A binder for this site faces a mixed chemical problem. The surface is made of loops in which nonpolar side chains lie among charges, hydroxyls and exposed backbone, so the binder must cover the greasy patches while satisfying the polar groups beside them. The target is a bacterial dinitrogenase iron-molybdenum cofactor biosynthesis domain-containing protein, and the binder is a helical miniprotein of 67 residues.

Target sequence: MIRIAIPIFRNKVSPVFDSCTRVFLVDIEANREIDRKEIYLDALALTERVTILLKSGVDTVICGGISDVMASMLTGVKIDLISDITGEVDHVLKAYLDRGLDQTQFHLPGFRPDSHKKGTNARGRDHENH

Starting binder: SEEEELRELANQFITAVKIYKDDDKAIQIFADQYGGFPEFRKLYNELKEGKITAEELVEKAKKIANQ

Structure prediction before any mutation:
Amino acid sequence: MIRIAIPIFRNKVSPVFDSCTRVFLVDIEANREIDRKEIYLDALALTERVTILLKSGVDTVICGGISDVMASMLTGVKIDLISDITGEVDHVLKAYLDRGLDQTQFHLPGFRPDSHKKGTNARGRDHENH
Amino acid sequence: SEEEELRELANQFITAVKIYKDDDKAIQIFADQYGGFPEFRKLYNELKEGKITAEELVEKAKKIANQ
């Protein structure tokens, strides 16, 4: 069983983590959602946000934009991070469970997403212009 | 309330400008995916019509976030 935290705005993944106010906590068992609840982060400092996610038993964060500081805090406490994600929460969650979240439709435009870890894609990460 | 959600969205937009490191991308994302607020849609339309700059739009968003 794993717990996923998804910062939200209305029915969509929040555009940013650092100043989001509401988060879904989604419990996954046997590759299915078994529970969902909302927590409120209003006006919390970045360290307090990490502490609440830890105390809530969060294993993974799926979010939109995130600062380098915030990302380092999460990974530093061994919370897995999937960032630069956009879309309706239910579509994003379904894609996560289907291992399809690396599709470009779920990535924020203009970011340099890690859409492939080291794929055969000819796009620029292994293509140096020097 | 919708008023509180508007202030929240404006604050998140200001954060997004810093994190995305590209004002045009931040504006496009907010207009396309979070543009359900007349105040924000008006600002986006004014930008597209050349009536304000991206910097002016960010300053107006800061005022909304602090109301």
């Amino acid at each position: 069983m794993i717990r996923i935290a998804i910062p939200i705005f209305r029915n969509k993944v929040s555009p940013v983590f650092d100043s989001c106010t509401r988060v879904f906590l989604v419990d996954i068992e046997a590759n299915r959602e078994i529970d969902r609840k909302e927590i409120y982060l209003d006006a919390l400092a970045l360290t307090e946000r990490v502490t609440i996610l830890l105390k809530s038993g969060v294993d993974t964060v799926i979010c939109g934009g995130i600062s380098d500081v915030m990302a380092s805090m999460l990974t530093g406490v061994k919370i897995d991070l999937i960032s630069d994600i956009t879309g309706e929460v239910d579509h994003v969650l379904k894609a996560y469970l289907d291992r399809g979240l690396d599709q470009t439709q779920f990535h924020l435009p203009g970011f340099r997403p890690d859409s492939h870890k080291k794929g055969t894609n000819a796009r620029g990460r292994d293509h140096e212009n020097h | 309330s919708e008023e509180e959600e508007l202030r929240e969205l404006a604050n998140q937009f200001i954060t997004a400008v810093k994190i995305y490191k590209d004002d045009d991308k931040a504006i496009q994302i907010f207009a396309d995916q979070y543009g359900g607020f007349p105040e924000f849609r008006k600002l986006y339309n004014e930008l597209k019509e050349g009536k304000i700059t991206a910097e002016e739009l960010v300053e107006k968003a800061k005022k909304i976030a602090n109301q």

All complexes here are computer models, and all binding outcomes are predictions drawn from them, not measurements. Each mutant is made from, and compared with, the best binder so far, called the working design.

## Mutant 1

What follows from E5P, Q12M, K25T and F30N? Binder E5 forms a salt bridge with target R10, Q12 hydrogen-bonds to target S14, K25 grazes target P109, and F30 rests on target P15.

Result: Predicted binding is much weaker, with no reliable pose. Proline may disturb helix 1 while the other mutations remove useful contacts.

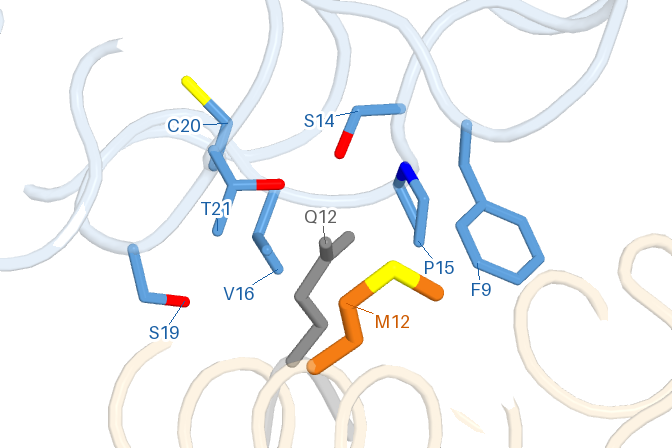
Q12M near target S14, P15 and V16, with the old side chain gray, the new one orange and target residues blue. The close-ups each come from a single predicted structure, whose polar contacts are dashed; the text counts only contacts that most of the models share.

## Mutant 2

How does the binder fare with E8F, I19S, Y20R and F30L? E8 hydrogen-bonds to target T21, I19 lies against target V16, D18, I66 and S67, Y20 brushes target G65, and F30 meets target P15.

Result: The predicted effect is strongly negative, and no dependable complex emerges. Lost nonpolar surface at binder positions 19 and 30 may contribute.

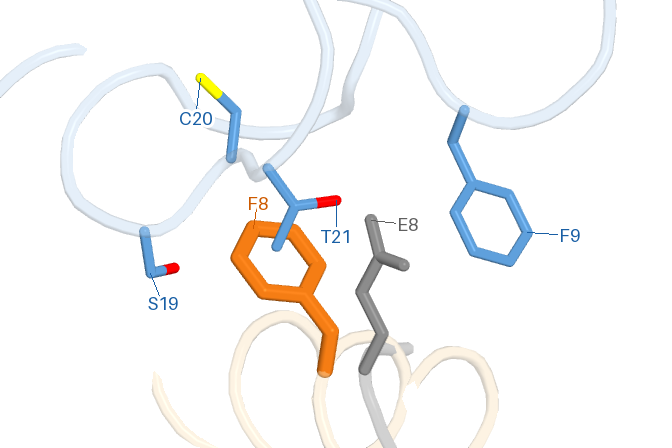
E8F near target F9 and T21, with the mutant laid onto the earlier design's pose.

## Mutant 3

What about E5H, Q12M, F30L and Y34F? The first three sites contact target R10, S14 and P15, respectively, and Y34 hydrogen-bonds to the backbone of target V13.

Result: Predicted binding is far weaker, and the binder's placement is uncertain. Removing an acid, an amide and a hydroxyl together probably costs too much polar pairing.

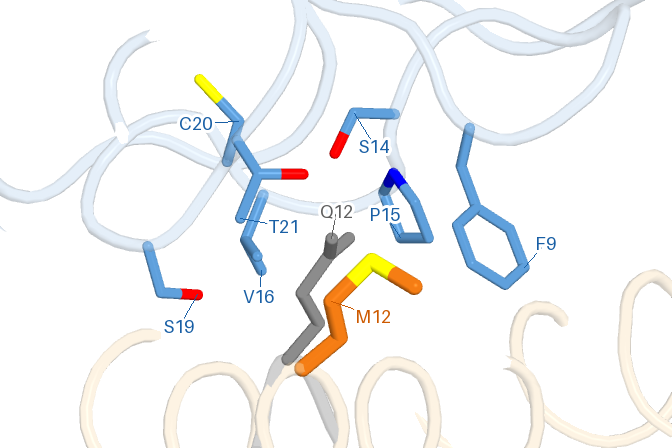
Q12M beside target S14, P15 and V16.

## Mutant 4

What do two leucines, E5L and I29L, do? E5 touches target F9 and pairs with target R10, while I29 sits on target L108 and P109.

Result: The predicted effect is negative. Binder L5 still touches both partners but cannot form the salt bridge, and L29 reaches only target L108. Either loss could matter.

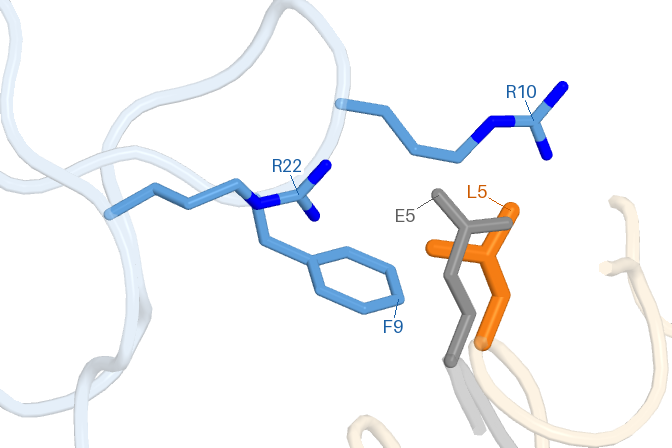
E5L with target F9, R10 and R22.

## Mutant 5

Where do E2D, E5D, Q33H and G36D lead? E2 only brushes target R10, whereas E5 pairs with it. Q33 hydrogen-bonds to target K12 and T86, and G36 has no lasting contact.

Result: Predicted binding is stronger, and this becomes the working design. Binder D2 and D5 both form salt bridges with target R10, D5 also reaches target R22, and D36 lies near target R10 and K12. H33 settles against target F9, K12 and P15. Acids around a basic loop and a ring on a nonpolar patch are both plausible gains, though neither is isolated.

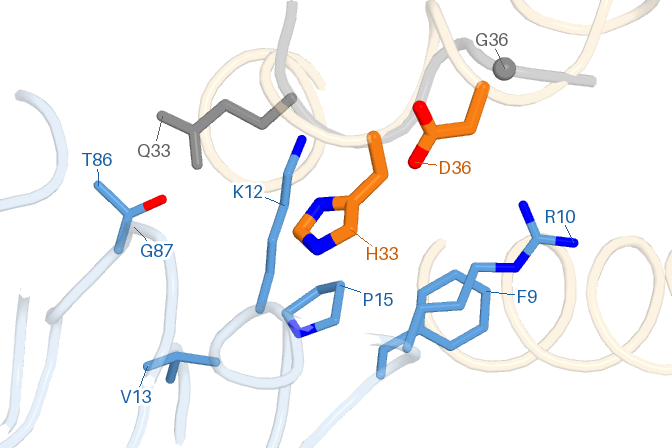
Q33H and G36D near target F9, R10, K12 and P15.

## Mutant 6

What happens with E8R, A16K, Y20F and D32T? E8 bonds with target T21 and R22, and A16 grazes target V16. Y20 now hydrogen-bonds to the backbone of target I66, and D32 bonds with target K12 and T86.

Result: The predicted effect is sharply negative, leaving no trustworthy pose. Added positive charge may suit this basic surface poorly, and phenylalanine lacks tyrosine's hydrogen-bonding hydroxyl.

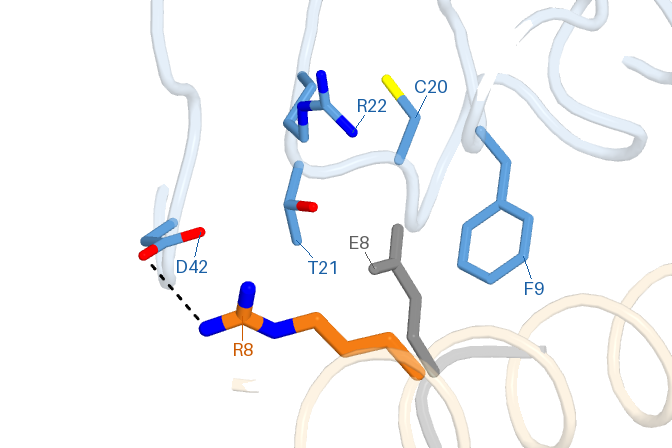
E8R near target F9, T21 and R22.

## Mutant 7

How do S1D, Q12M, K18Y and I19E play out? Binder S1 and K18 make no steady contact. Q12 hydrogen-bonds to target S14 and the V16 backbone, and I19 touches target D18, I66 and S67.

Result: Predicted binding is much weaker. The binder shifts, M12 packs against target F9, P15 and V16 without hydrogen bonds, and E19 loses contact. Binder E8 and T15 also lose their bonds to target T21 and S19, suggesting that helix 1 has slipped.

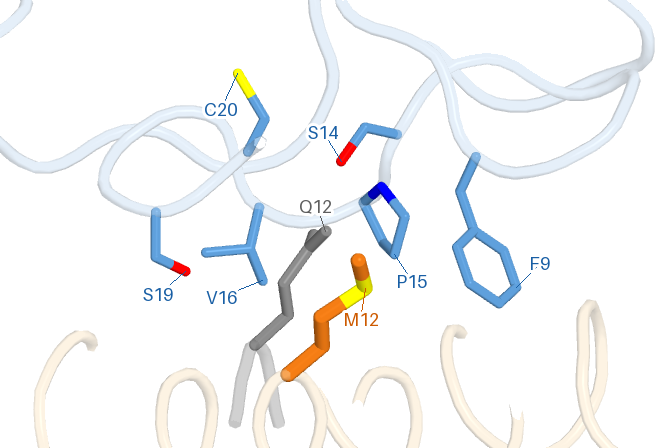
Q12M among target F9, S14, P15 and V16.

## Mutant 8

What comes of D5E, E8Q, A16L and I19R? D5 pairs with target R10 and R22, E8 bonds with target T21 and R22, A16 skims target V16, and I19 leans on target I66 and S67.

Result: There is a large negative predicted effect, and no convincing pose. Bulkier residues at binder positions 16 and 19 may crowd the interface.

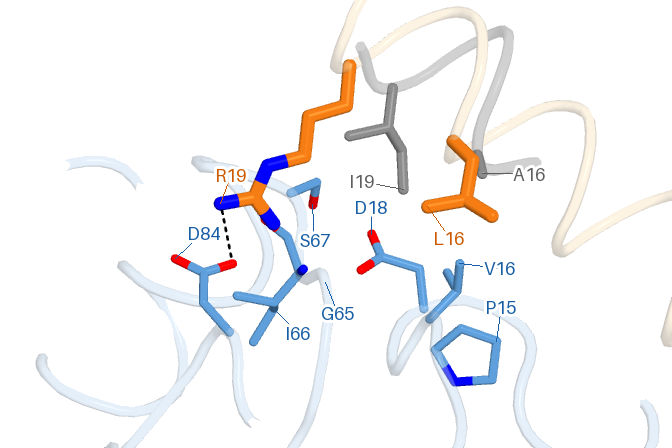
I19R and A16L near target V16, D18, I66 and S67.

## Mutant 9

What do I29P and Y34V bring? I29 currently rests on target P15 and L108, while Y34 no longer has a steady partner.

Result: The predicted effect is positive, and both mutations enter the working design. Binder P29 keeps the same partners, and V34 makes no steady contact. Elsewhere, binder Q12 gains packing on target P15 and D36 forms a salt bridge with target R10. The binder may seat better, but the credit cannot be divided.

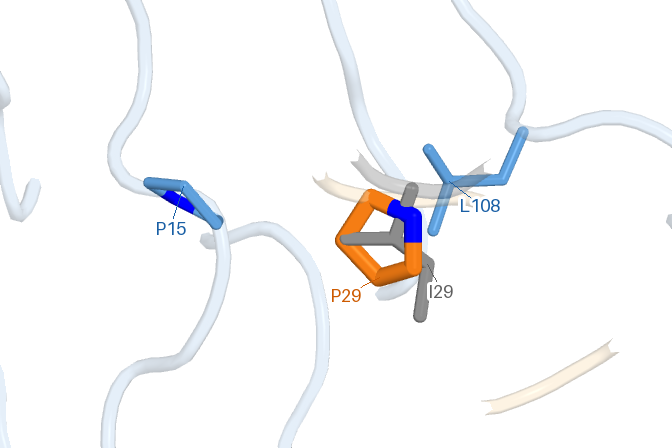
I29P against target P15 and L108.

## Mutant 10

What is the effect of Y20I and F37P, both in binder loops? Y20 hydrogen-bonds to the backbone of target I66, and F37 lies on target F9 and R10.

Result: Predicted binding is far weaker. Binder I20 only skims the target, P37 loses contact, and helix 1 gives up hydrogen bonds to target S19 and the T21 backbone. The two rings may steady opposite ends of the interface.

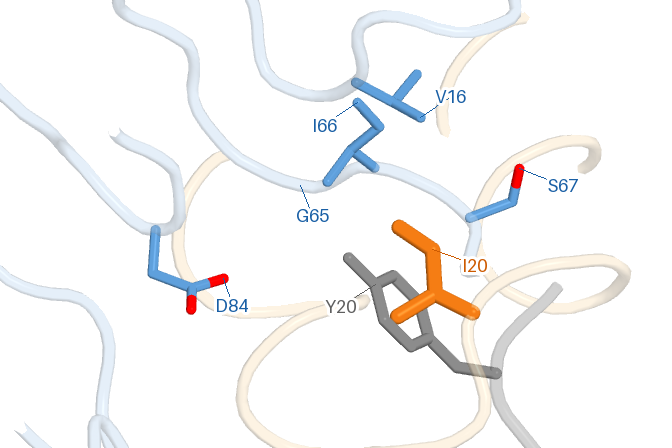
Y20I near target V16, I66 and S67.

## Mutant 11

And F37A with N45K? F37 covers target F9 and R10, whereas N45, in helix 3, has no regular partner.

Result: The predicted effect is strongly negative. Binder A37 hardly reaches target R10, and K45 makes no steady contact. New hydrogen bonds from binder H33 and D36 do not compensate. Losing the ring is the likelier cause, as position 37 also changes in mutant 10.

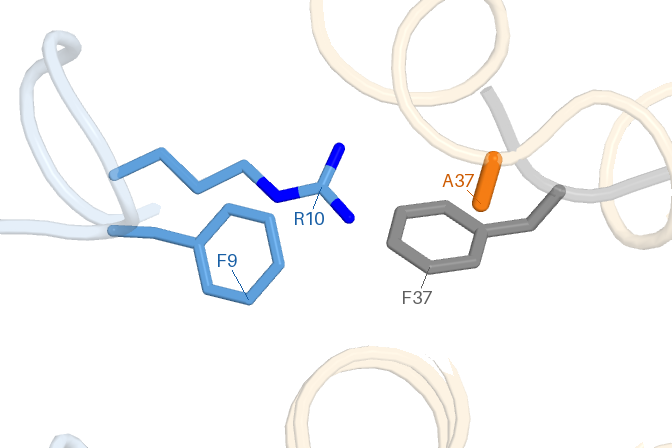
F37A beside target F9 and R10.

## Mutant 12

How does the design respond to L9T, Q12N, I19D and Q28L? Binder L9 touches target F9, Q12 bonds with target S14 and V16, I19 meets target I66 and S67, and Q28 hydrogen-bonds to the backbone of target P109.

Result: Predicted binding is much weaker, with no settled pose. Asparagine keeps the amide but may be too short, and two nonpolar contacts turn polar at the same time.

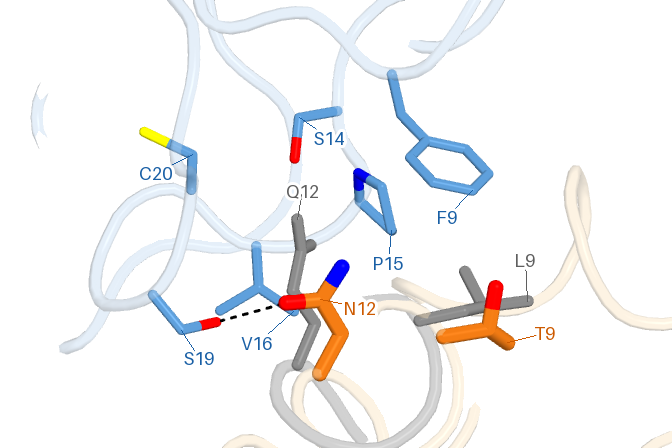
Q12N and L9T near target F9, S14, P15 and V16.

## Mutant 13

What do D5H, L9M, A16E and I19D do together? In order, the old residues pair with target R10, rest on target F9, graze target V16 and touch target I66 and S67.

Result: The predicted effect is heavily negative, and the model cannot place the binder reliably. A salt-bridging acid is removed, while new acids may face nonpolar surface and target D18.

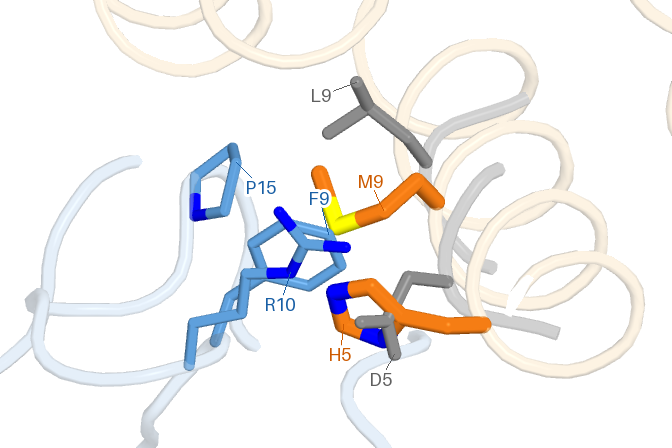
D5H and L9M near target F9, R10 and P15, with the mutant laid onto the earlier design's pose.

## Mutant 14

What about the pair I19E and P29A? I19 contacts target I66 and S67, and P29 contacts target P15 and L108.

Result: Predicted binding is weaker. Binder E19 retains only target S67, and A29 only target L108. Each loses a nonpolar partner, which probably outweighs new contacts between binder Y20 and target G65.

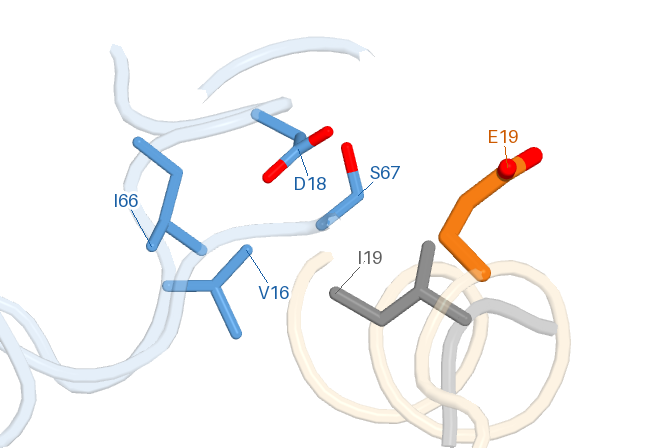
I19E near target D18, I66 and S67.

## Mutant 15

What does the charge reversal E8K do alone? E8 touches target F9 and hydrogen-bonds to both the side chain and backbone of target T21.

Result: Predicted binding is essentially unchanged, and the working design keeps E8. Binder K8 merely packs on target T21, while H33 gains a hydrogen bond to the backbone of target V13. The glutamate's bonds therefore seem dispensable, and the charge at position 8 is unlikely to explain mutant 6 by itself.

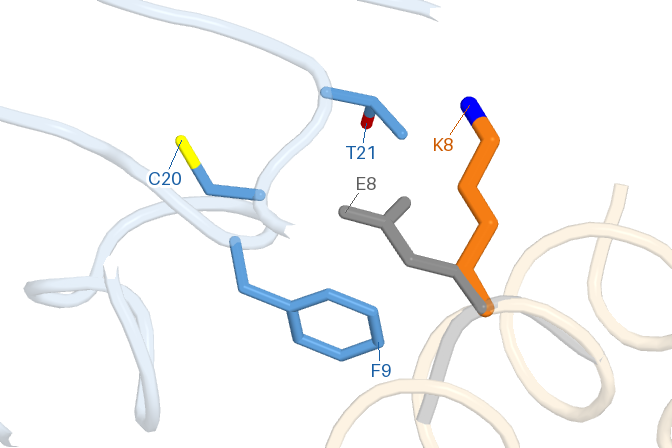
E8K beside target F9 and T21.

## Mutant 16

What happens when E8H accompanies Y20I? E8 hydrogen-bonds to target T21, and Y20 to the backbone of target I66.

Result: The predicted effect is negative. Binder H8 just brushes target F9, and I20 touches target V16 and S67 without the hydrogen bond. Binder T15 also loses its bond to target S19. Because position 8 tolerates lysine, suspicion falls more on Y20I.

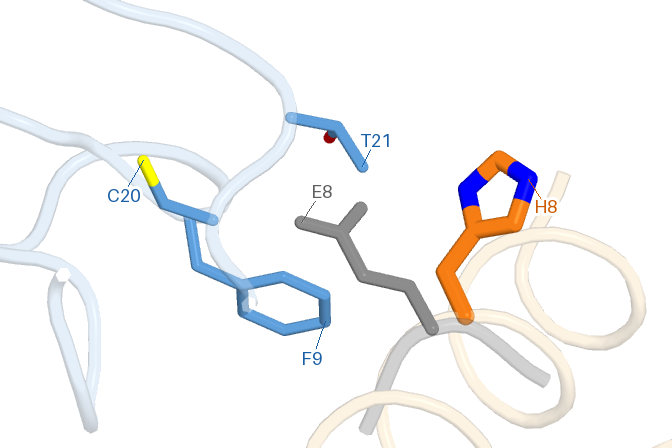
H8, from the mutation E8H, near target F9 and T21.

## Mutant 17

Where do D2G and L9F take the design? D2 forms a salt bridge with target R10, and binder L9 sits against target F9.

Result: Predicted binding is weaker. Binder G2 scarcely contacts target R10, while the new phenylalanine meets target F9 as leucine does. The missing salt bridge is the visible loss, though the larger ring may also fit less well.

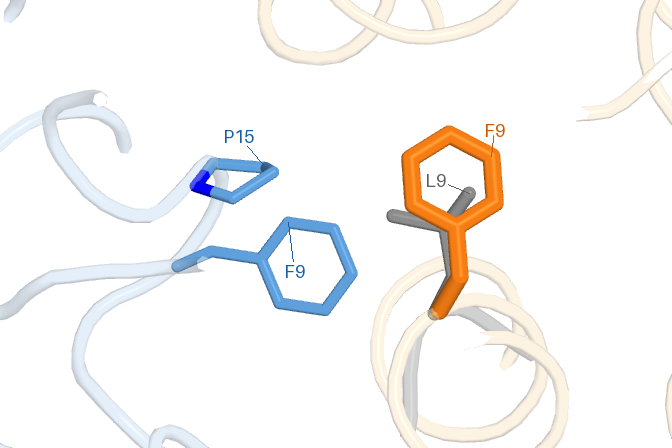
Binder L9F with target F9 and P15.

## Mutant 18

How do L6K, P29E, F40L and K60R fare? Only P29 has steady contacts, with target P15 and L108.

Result: The predicted effect is negative. Binder E29 keeps both partners but puts a charge against nonpolar groups, and binder F30 loses contact with target V16. The other mutations remain off the interface and could affect the binder's fold.

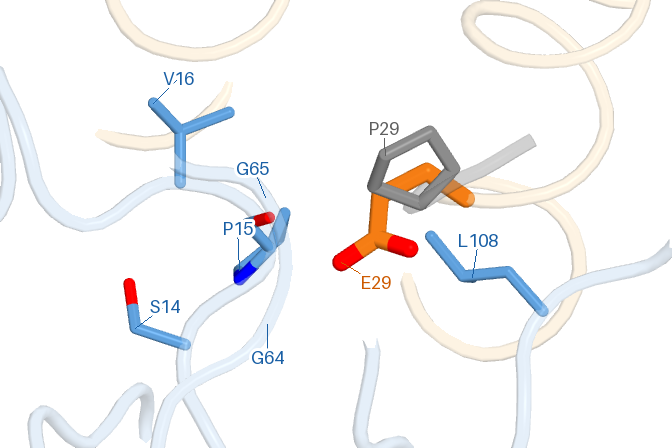
P29E near target P15, V16 and L108.

## Mutant 19

What can V58I do? V58 lies in helix 4 and has no steady contact with the target.

Result: Predicted binding is stronger, and the mutation joins the working design. Binder I58 also stays clear of the target, and I19 even loses contact with target I66. The contacts do not explain the gain, though better packing inside the binder is possible.

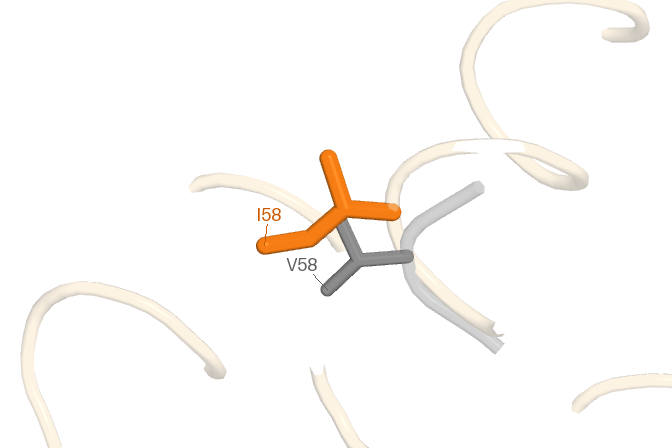
V58I, with no target residue close enough to be drawn.

## What this target wants

The best design is mutant 19, which carries E2D, E5D, I29P, Q33H, Y34V, G36D and V58I. Its modelled interface is confident, and its predicted binding is much stronger than at the start.

Final binder: SDEEDLRELANQFITAVKIYKDDDKAIQPFADHVGDFPEFRKLYNELKEGKITAEELIEKAKKIANQ

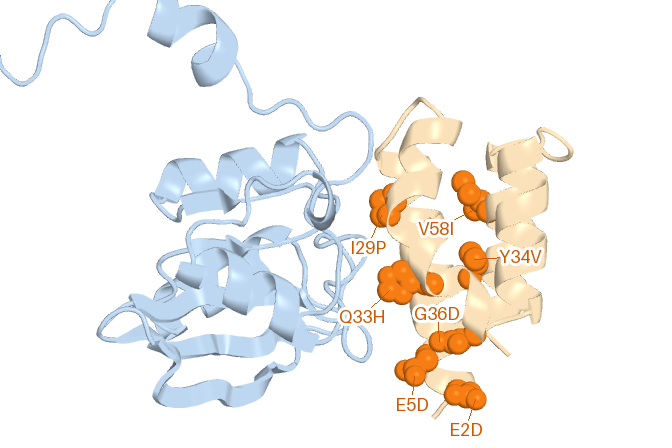
The whole final complex, with the target pale blue, the binder pale orange and side chains that differ from the start as orange spheres.

The predictions favor acids at binder positions 2, 5 and 36 around target R10. They also favor nonpolar or ring-shaped side chains over the greasy patches: binder L9, H33 and F37 on target F9, and binder P29 and F30 on target P15, with P29 also reaching target L108.

Along the neighboring loops, the favored hydrogen bonds run from binder Q12 to target S14 and the V16 backbone, from T15 to target S19, and from Y20 to the backbone of target I66. Binder position 19 appears to prefer a nonpolar residue such as isoleucine, while position 8 accepts either glutamate or lysine.

The predictions argue against removing the acids near target R10, replacing binder Q12 or the rings at 20 and 37, and putting charge at binder positions 16, 19 or 29. Most of these mutations appear only in combination, so their individual costs remain inferences.